A histidine in a loop, the only side chain of the site that could readily carry a charge, stood out on an otherwise neutral and largely hydrophobic surface. That surface belonged to an acyl-CoA thioesterase from Alphaproteobacteria, the target for a nanobody (VHH) of 114 residues. All structures and changes in binding described here came from calculation, and none from experiment.

Target, possibly a single domain of the enzyme: MQDVAADRQTDRADVTERADLVLPGQANHYGTLFAGQALSLMASAAFTAASRHARHDMVLTGVDTLRLDAPVPVGSLFVTQARLQRRGRSSVTIAVTGICENPRSGHRTQVAQGQFRLVAVDPDGRPQPITDRSSADENP

Starting nanobody: QVQLVESGGGLVQAGGSLRLSCAASGSISRVLLMGWYRQAPGKQRELVAAIFSNGATEYADSVKGRFTLSRDNAKNTVYLQMNSLKPEDTAVYYCNVIASGIYWGQGTQVTVSS

In silico complex, binder last:
Amino acid sequence: MQDVAADRQTDRADVTERADLVLPGQANHYGTLFAGQALSLMASAAFTAASRHARHDMVLTGVDTLRLDAPVPVGSLFVTQARLQRRGRSSVTIAVTGICENPRSGHRTQVAQGQFRLVAVDPDGRPQPITDRSSADENP
Amino acid sequence: QVQLVESGGGLVQAGGSLRLSCAASGSISRVLLMGWYRQAPGKQRELVAAIFSNGATEYADSVKGRFTLSRDNAKNTVYLQMNSLKPEDTAVYYCNVIASGIYWGQGTQVTVSS
């Protein structure tokens, strides 16, 4: 019943969001977040969202349209928003948006994006079907 | 399943050198990033150096010019050559790989005595 009243809000309700304060140790000499750190945070968000959706171990099989478009200064929040974009039999595509947020004003600017493809795997590392949480309750 | 094994840490005098290595057990595919982080007691973990799939590198400013990251793709191994070590470099160093999964090593202690 989780999706009965939903329209486009259901997709947004599956958003995994995390905010991380950018500290000097995470930044280059220009005072902006290292790209490697940003990618690590985005990948973590993708794995988290995929794992919550699938409730299986997930393996990354590809990353598309990865862009780190603008700097994130020390003292800003780097916010990752990860959402399910597409679901296959054993796979999901997670769209991750990186956002620079001014912690004082709350102003947000999108500064990164990427699409992460993950596959649900069994303990032997072989692909296995993802059970839809809504459909699982109705399953024979 | 992939496990990361760090080696090469230890105790060294200031001005000395150490070479860290991180070897993946098993096959890694789809490597996006390999690198090193460090964490001193009571401090947050910080990026030291990273190498991207396209060969681009990043270094923390505090280590630039002293530390050199390199990768042996055939062995799925990343190395960190640490020269001109300072007491401020004392920390546990962690290998990180973002690939088919997100993998972290258990850490190796580096202690630089004055």

Residues were numbered sequentially along each chain, without an antibody numbering scheme. In the starting model, the binder's L32, L33, F52, E58, I98 and I102 covered a helical stretch of the target from A35 to F47 and the loop and strand beside it, while its S100 paired with the backbone of that strand. Binder framework residues Y37, Q44, E46, L47 and D61 met target Q37, L23, G25, F34 and H29, respectively. Each round was built on, and compared with, the best design so far, called the working design.

## Round 1: L33Y and S100F

The replacements L33Y in CDR1 and S100F in CDR3 were together computed to be strongly unfavorable. Binder L33 had rested against target G36 and L39, and S100 had formed a main-chain hydrogen bond with target L60. The variant could not be placed reliably, so its contacts were unknown. A tyrosine may have been too large for the close approach to the helix, but the phenylalanine could equally have been responsible.

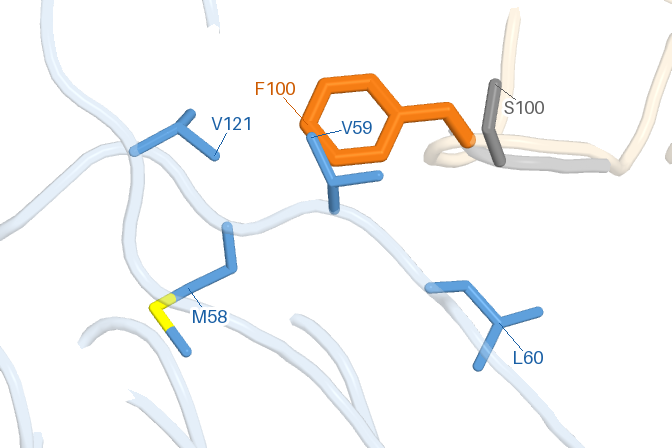
S100F, with the variant overlaid on the earlier design's pose near target M58, V59, L60 and V121; the old side chain is gray, the new one orange and the target's residues blue. Only one of the repeated predictions is pictured each time, with dashes for its possible hydrogen bonds; the text counts only contacts that most of the models share.

## Round 2: E58D

With E58D in CDR2, computed binding went down sharply. The binder's glutamate had lain against target F34 and A35 and hydrogen bonded to the backbone of A35 and G36, where a helix begins. Exposed backbone amides at a helix start are natural partners for a carboxylate. Aspartate kept the charge but was a methylene shorter, and no dependable binding mode emerged, suggesting that reach mattered.

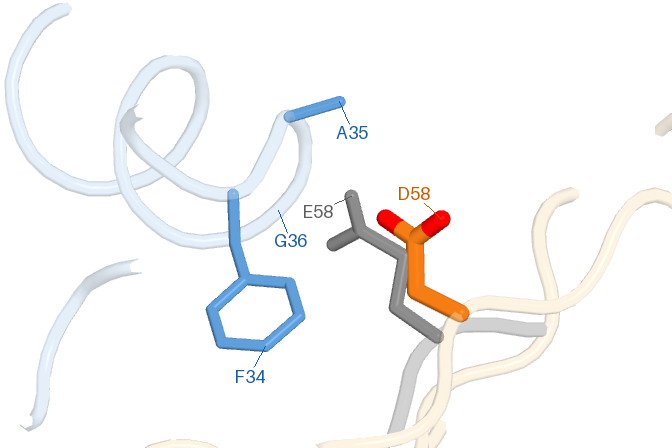
E58D beside target F34, A35 and G36.

## Round 3: E58S

The E58S variant was expected to be a much weaker binder, and its position on the target was uncertain. Serine can form hydrogen bonds, but it lacked both the charge and the length with which glutamate had spanned target F34, A35 and G36. Taken with the aspartate result, this pointed to a need for a polar group on a sufficiently long side chain.

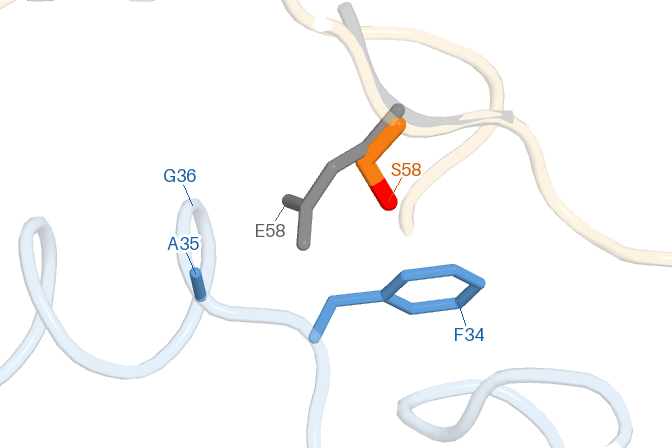
E58S, with the variant overlaid on the earlier design's pose, near target F34, A35 and G36.

## Round 4: I102T

The calculation strongly disfavored I102T in CDR3. The binder's isoleucine had covered A43, S44 and F47 along the target helix, and with threonine the model settled on no trustworthy complex. Threonine is branched like isoleucine but smaller and more polar, so it probably offered too little nonpolar surface to the alanine and the aromatic ring.

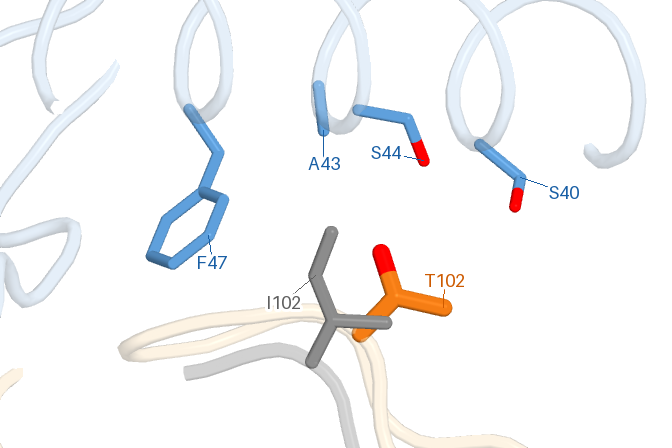
I102T facing target S40, A43, S44 and F47.

## Round 5: I98T and S100G

Combining I98T and S100G in CDR3 made the nanobody far less likely to bind, by the model. Binder I98 had leaned on target S40, close to the backbone pairing of binder S100 with target L60. No reliable arrangement was found for the variant. Threonine would have reduced hydrophobic cover of the helix and glycine could have loosened the loop, but their effects were not separated.

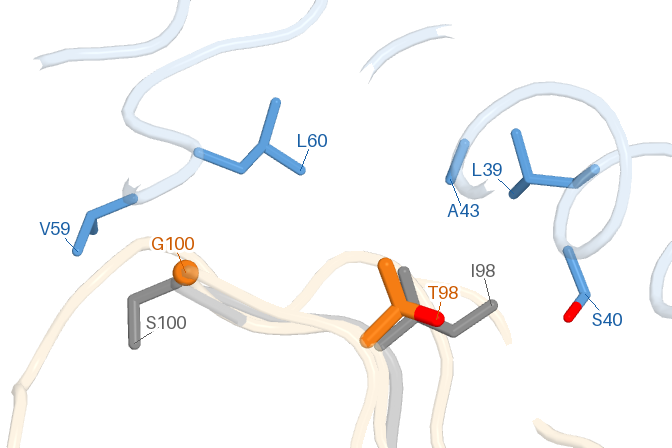
S100G and I98T near target L39, S40, A43, V59 and L60.

## Round 6: E58D and S100Q

E58D in CDR2, this time paired with S100Q in CDR3, was heavily disfavored by the calculation. These positions had held the target backbone at opposite sides of the site, at A35 and G36 and at L60, and the variant had no well-defined placement. Because E58D alone had already caused a large predicted loss, little could be learned about the glutamine.

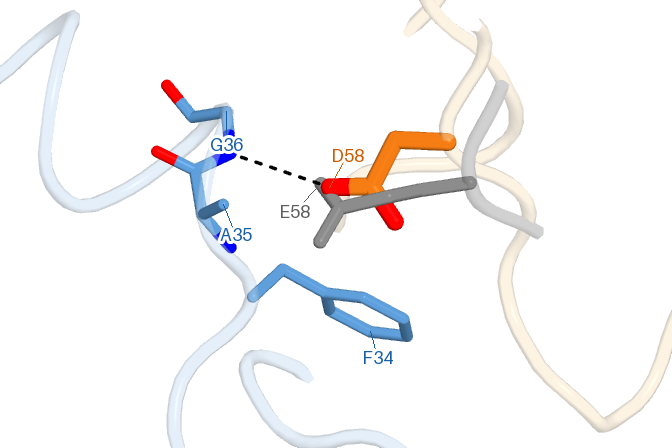
E58D next to target F34, A35 and G36.

## Round 7: N96K and S100G

Computed binding went down when N96K and S100G were introduced into CDR3. Binder N96 had only grazed target S40, whereas the longer lysine hydrogen bonded to it, and G100 preserved the main-chain bond to target L60. These contacts did not explain the loss. Possible costs were a partly buried lysine charge and a more flexible loop. Since this variant still docked with G100, suspicion for the lost placement in round 5 fell more on I98T.

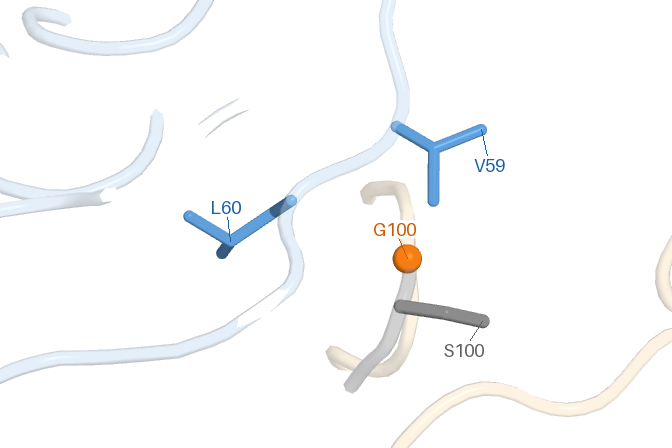
S100G alongside target V59 and L60.

## Round 8: F52T

F52T in CDR2 was computed to be highly unfavorable. The binder's phenylalanine had spread over target A35, G36 and L39, a patch with no polar side chain to satisfy a hydroxyl. The threonine variant yielded no credible complex, plausibly because a small polar residue left this patch poorly covered. The starting sequence was still the working design.

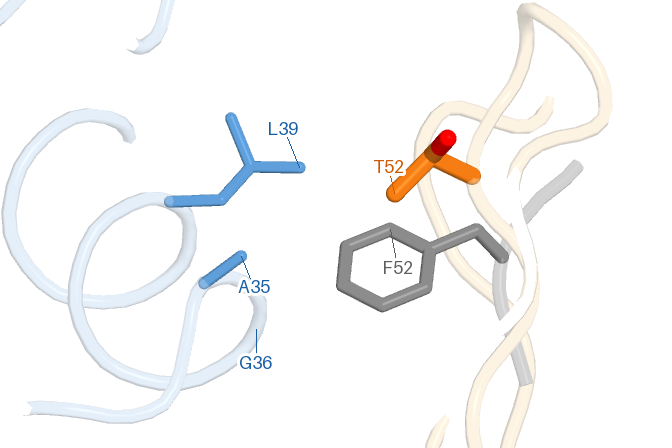
F52T opposite target A35, G36 and L39.

## Round 9: F52I and S53R

The variant carrying F52I and S53R in CDR2 was expected to be a stronger binder. I52 stayed against target A35 and G36, though it no longer reached L39. Binder S53 had made no lasting contact, but R53 extended to hydrogen bond with the backbone of target V63, in the strand.

The arginine may have added an anchor while isoleucine supplied hydrophobic cover that threonine could not, although neither replacement was tested alone. Both entered the working design.

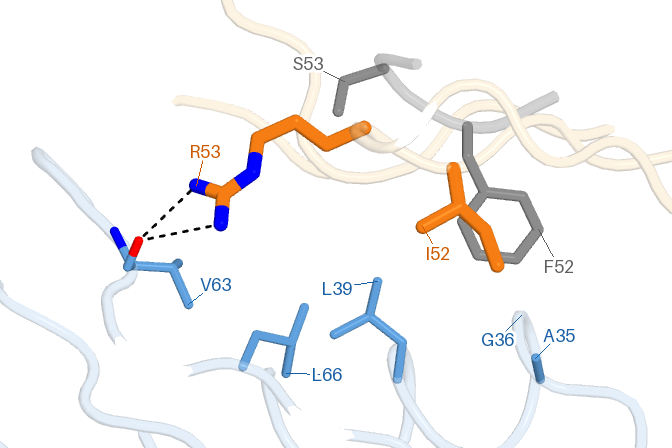
F52I and S53R with target A35, G36, L39, V63 and L66.

## Round 10: M34A

M34A in CDR1 was favored by the calculation. Neither the binder's methionine nor the alanine made persistent contact with the target, so the contacts offered no explanation. This position usually points into the nanobody core, and a smaller side chain may have let neighboring loops settle differently. A34 was carried forward.

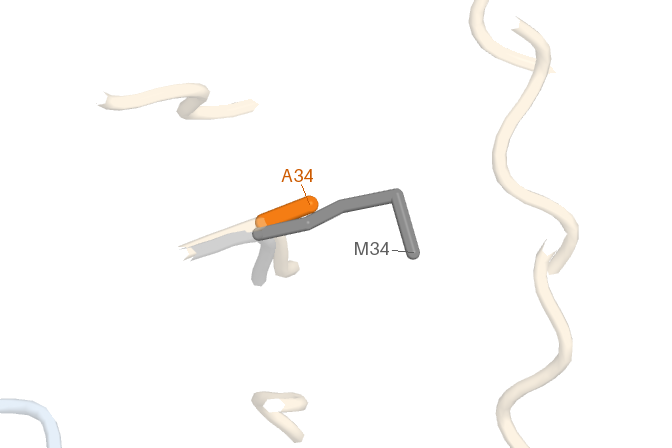
M34A, with no target residue close enough to be drawn.

## Round 11: S100Q and G101T

With S100Q and G101T in CDR3, the design was much less likely to bind, by the model. Q100 retained the backbone bond to target L60, and T101 pressed against target F47, which the glycine had scarcely reached. The contacts therefore did not account for the drop. Glycine permits turn conformations that a branched residue resists, so loop strain was one possibility, though the glutamine could also have contributed.

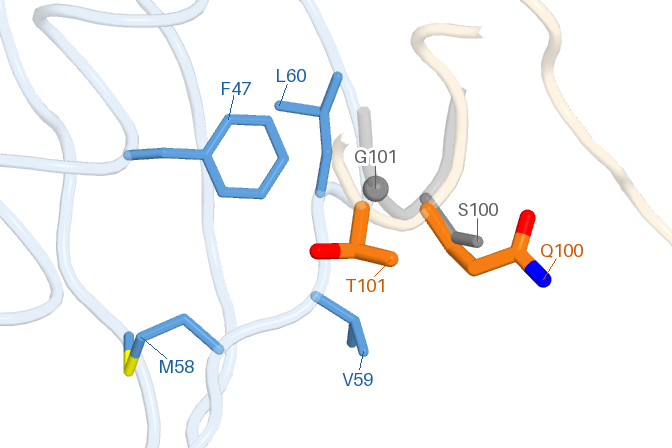
S100Q and G101T near target F47, M58, V59 and L60.

## Round 12: A99L and S100P

Computed binding fell steeply with the CDR3 pair A99L and S100P. Binder A99 had sat at the edge of target F47 and L60, next to the backbone link from binder S100 to L60, and the variant could not be docked with any certainty. Proline lacks an amide hydrogen and restricts the main chain, which could have disrupted that link. Leucine might also have crowded the loop.

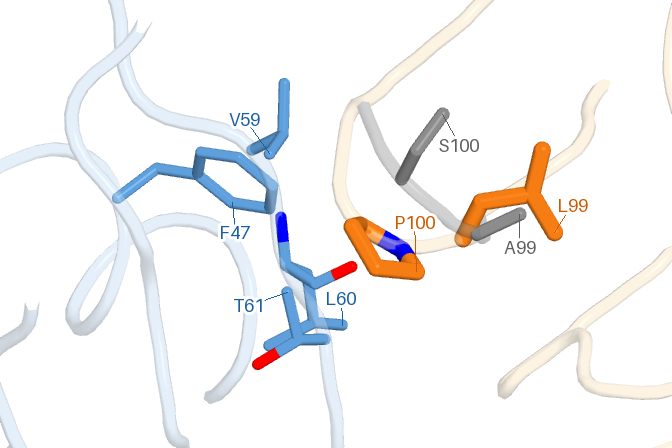
S100P and A99L, with the variant overlaid on the earlier design's pose, near target F47, V59, L60 and T61.

## Round 13: R53I and S100F

R53I in CDR2 together with S100F in CDR3 was expected to give a far weaker binder. R53 had lain along target V63 and hydrogen bonded to its backbone, whereas I53 merely brushed target L66. Binder I52 also lost its contact with target A35, while F100 kept the main-chain bond to target L60. The result fitted a useful role for the long, hydrogen-bonding arginine, but a penalty from the phenylalanine could not be excluded.

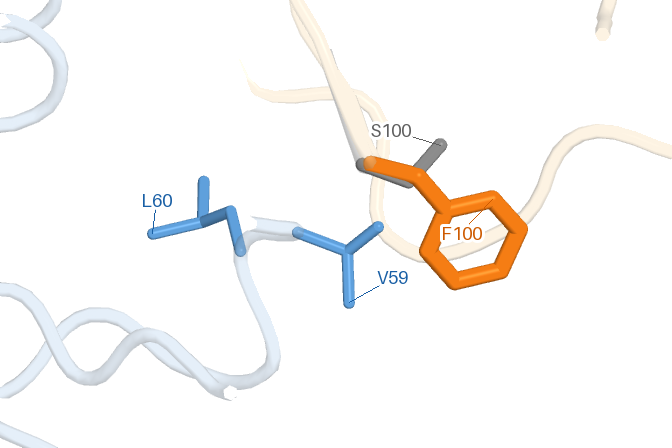
S100F beside target V59 and L60.

## Round 14: L32Y

L32Y in CDR1 was computed to be unfavorable. In the working design, binder L32 bridged target L39 on the helix and V63 on the strand. Tyrosine gave up L39 and lay along the strand at L60, G62 and V63. Elsewhere, binder I102 gained contact with target A43, but binder R30 lost a hydrogen bond to the backbone of target T61. The larger ring seemed to have shifted CDR1 at a cost that its new contacts did not repay.

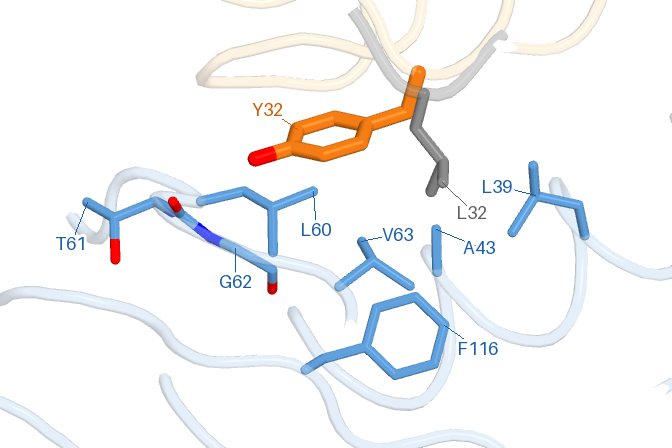
L32Y among target L39, A43, L60, T61, G62, V63 and F116.

## Round 15: N96H and I102Y

Computed binding went up with N96H and I102Y in CDR3. Binder N96 had no stable contact in the working design, whereas H96 hydrogen bonded to target S40. I102 had touched target S44 and F47; Y102 covered S40, A43, S44 and F47 and hydrogen bonded to both the side chain and backbone of S40. In addition, binder E46 met target G25, binder L47 met target G36, and binder I52 exchanged target A35 for L39.

Unlike threonine, tyrosine offered a hydroxyl along with a broad nonpolar face, which plausibly suited a helix of mixed serine and hydrophobic character. Lysine at 96 had also reached S40 in a disfavored variant, so that bond alone did not ensure a predicted gain. Credit could not be divided between the replacements, and both were kept.

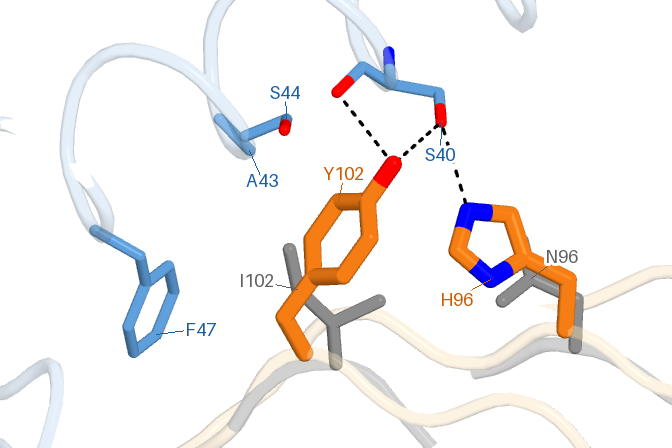
I102Y and N96H against target S40, A43, S44 and F47.

## What the predictions favored

The best design overall combined M34A, F52I, S53R, N96H and I102Y. It had a confidently modelled interface and was expected to be a much stronger binder than the starting nanobody.

Final nanobody: QVQLVESGGGLVQAGGSLRLSCAASGSISRVLLAGWYRQAPGKQRELVAAIIRNGATEYADSVKGRFTLSRDNAKNTVYLQMNSLKPEDTAVYYCHVIASGYYWGQGTQVTVSS

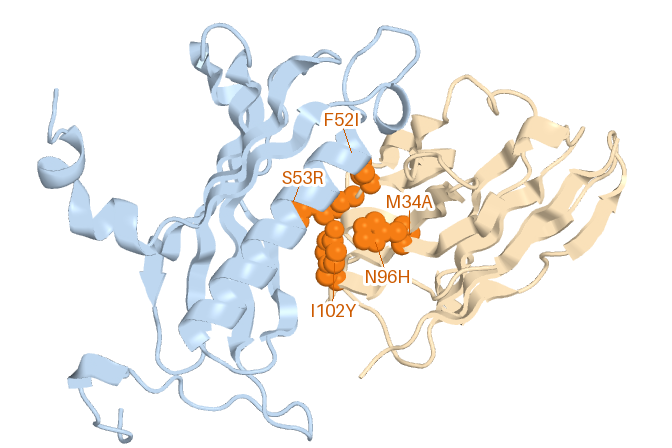
The whole final complex, with the target in pale blue, the binder in pale orange and side chains that differ from the start as orange spheres.

The predictions favored hydrophobic cover of the target helix, combined with hydrogen bonds to its serine and to exposed backbone. Binder L32, L33, I52 and I98 provided aliphatic side chains around target G36, L39 and A43, while Y102 and H96 engaged target S40. Glutamate at binder position 58 reached the start of the helix, and binder R30, R53 and S100 held the strand's backbone at T61, V63 and L60. The framework contacts, including those to target H29 and Q37, were never varied directly.

The clearest things to avoid were a shorter side chain at binder position 58, threonine at 52 or 102, and tyrosine at 32. Every variant that altered S100 was also disfavored, though always with another replacement present, so the predictions cautiously supported leaving the tip of CDR3 intact.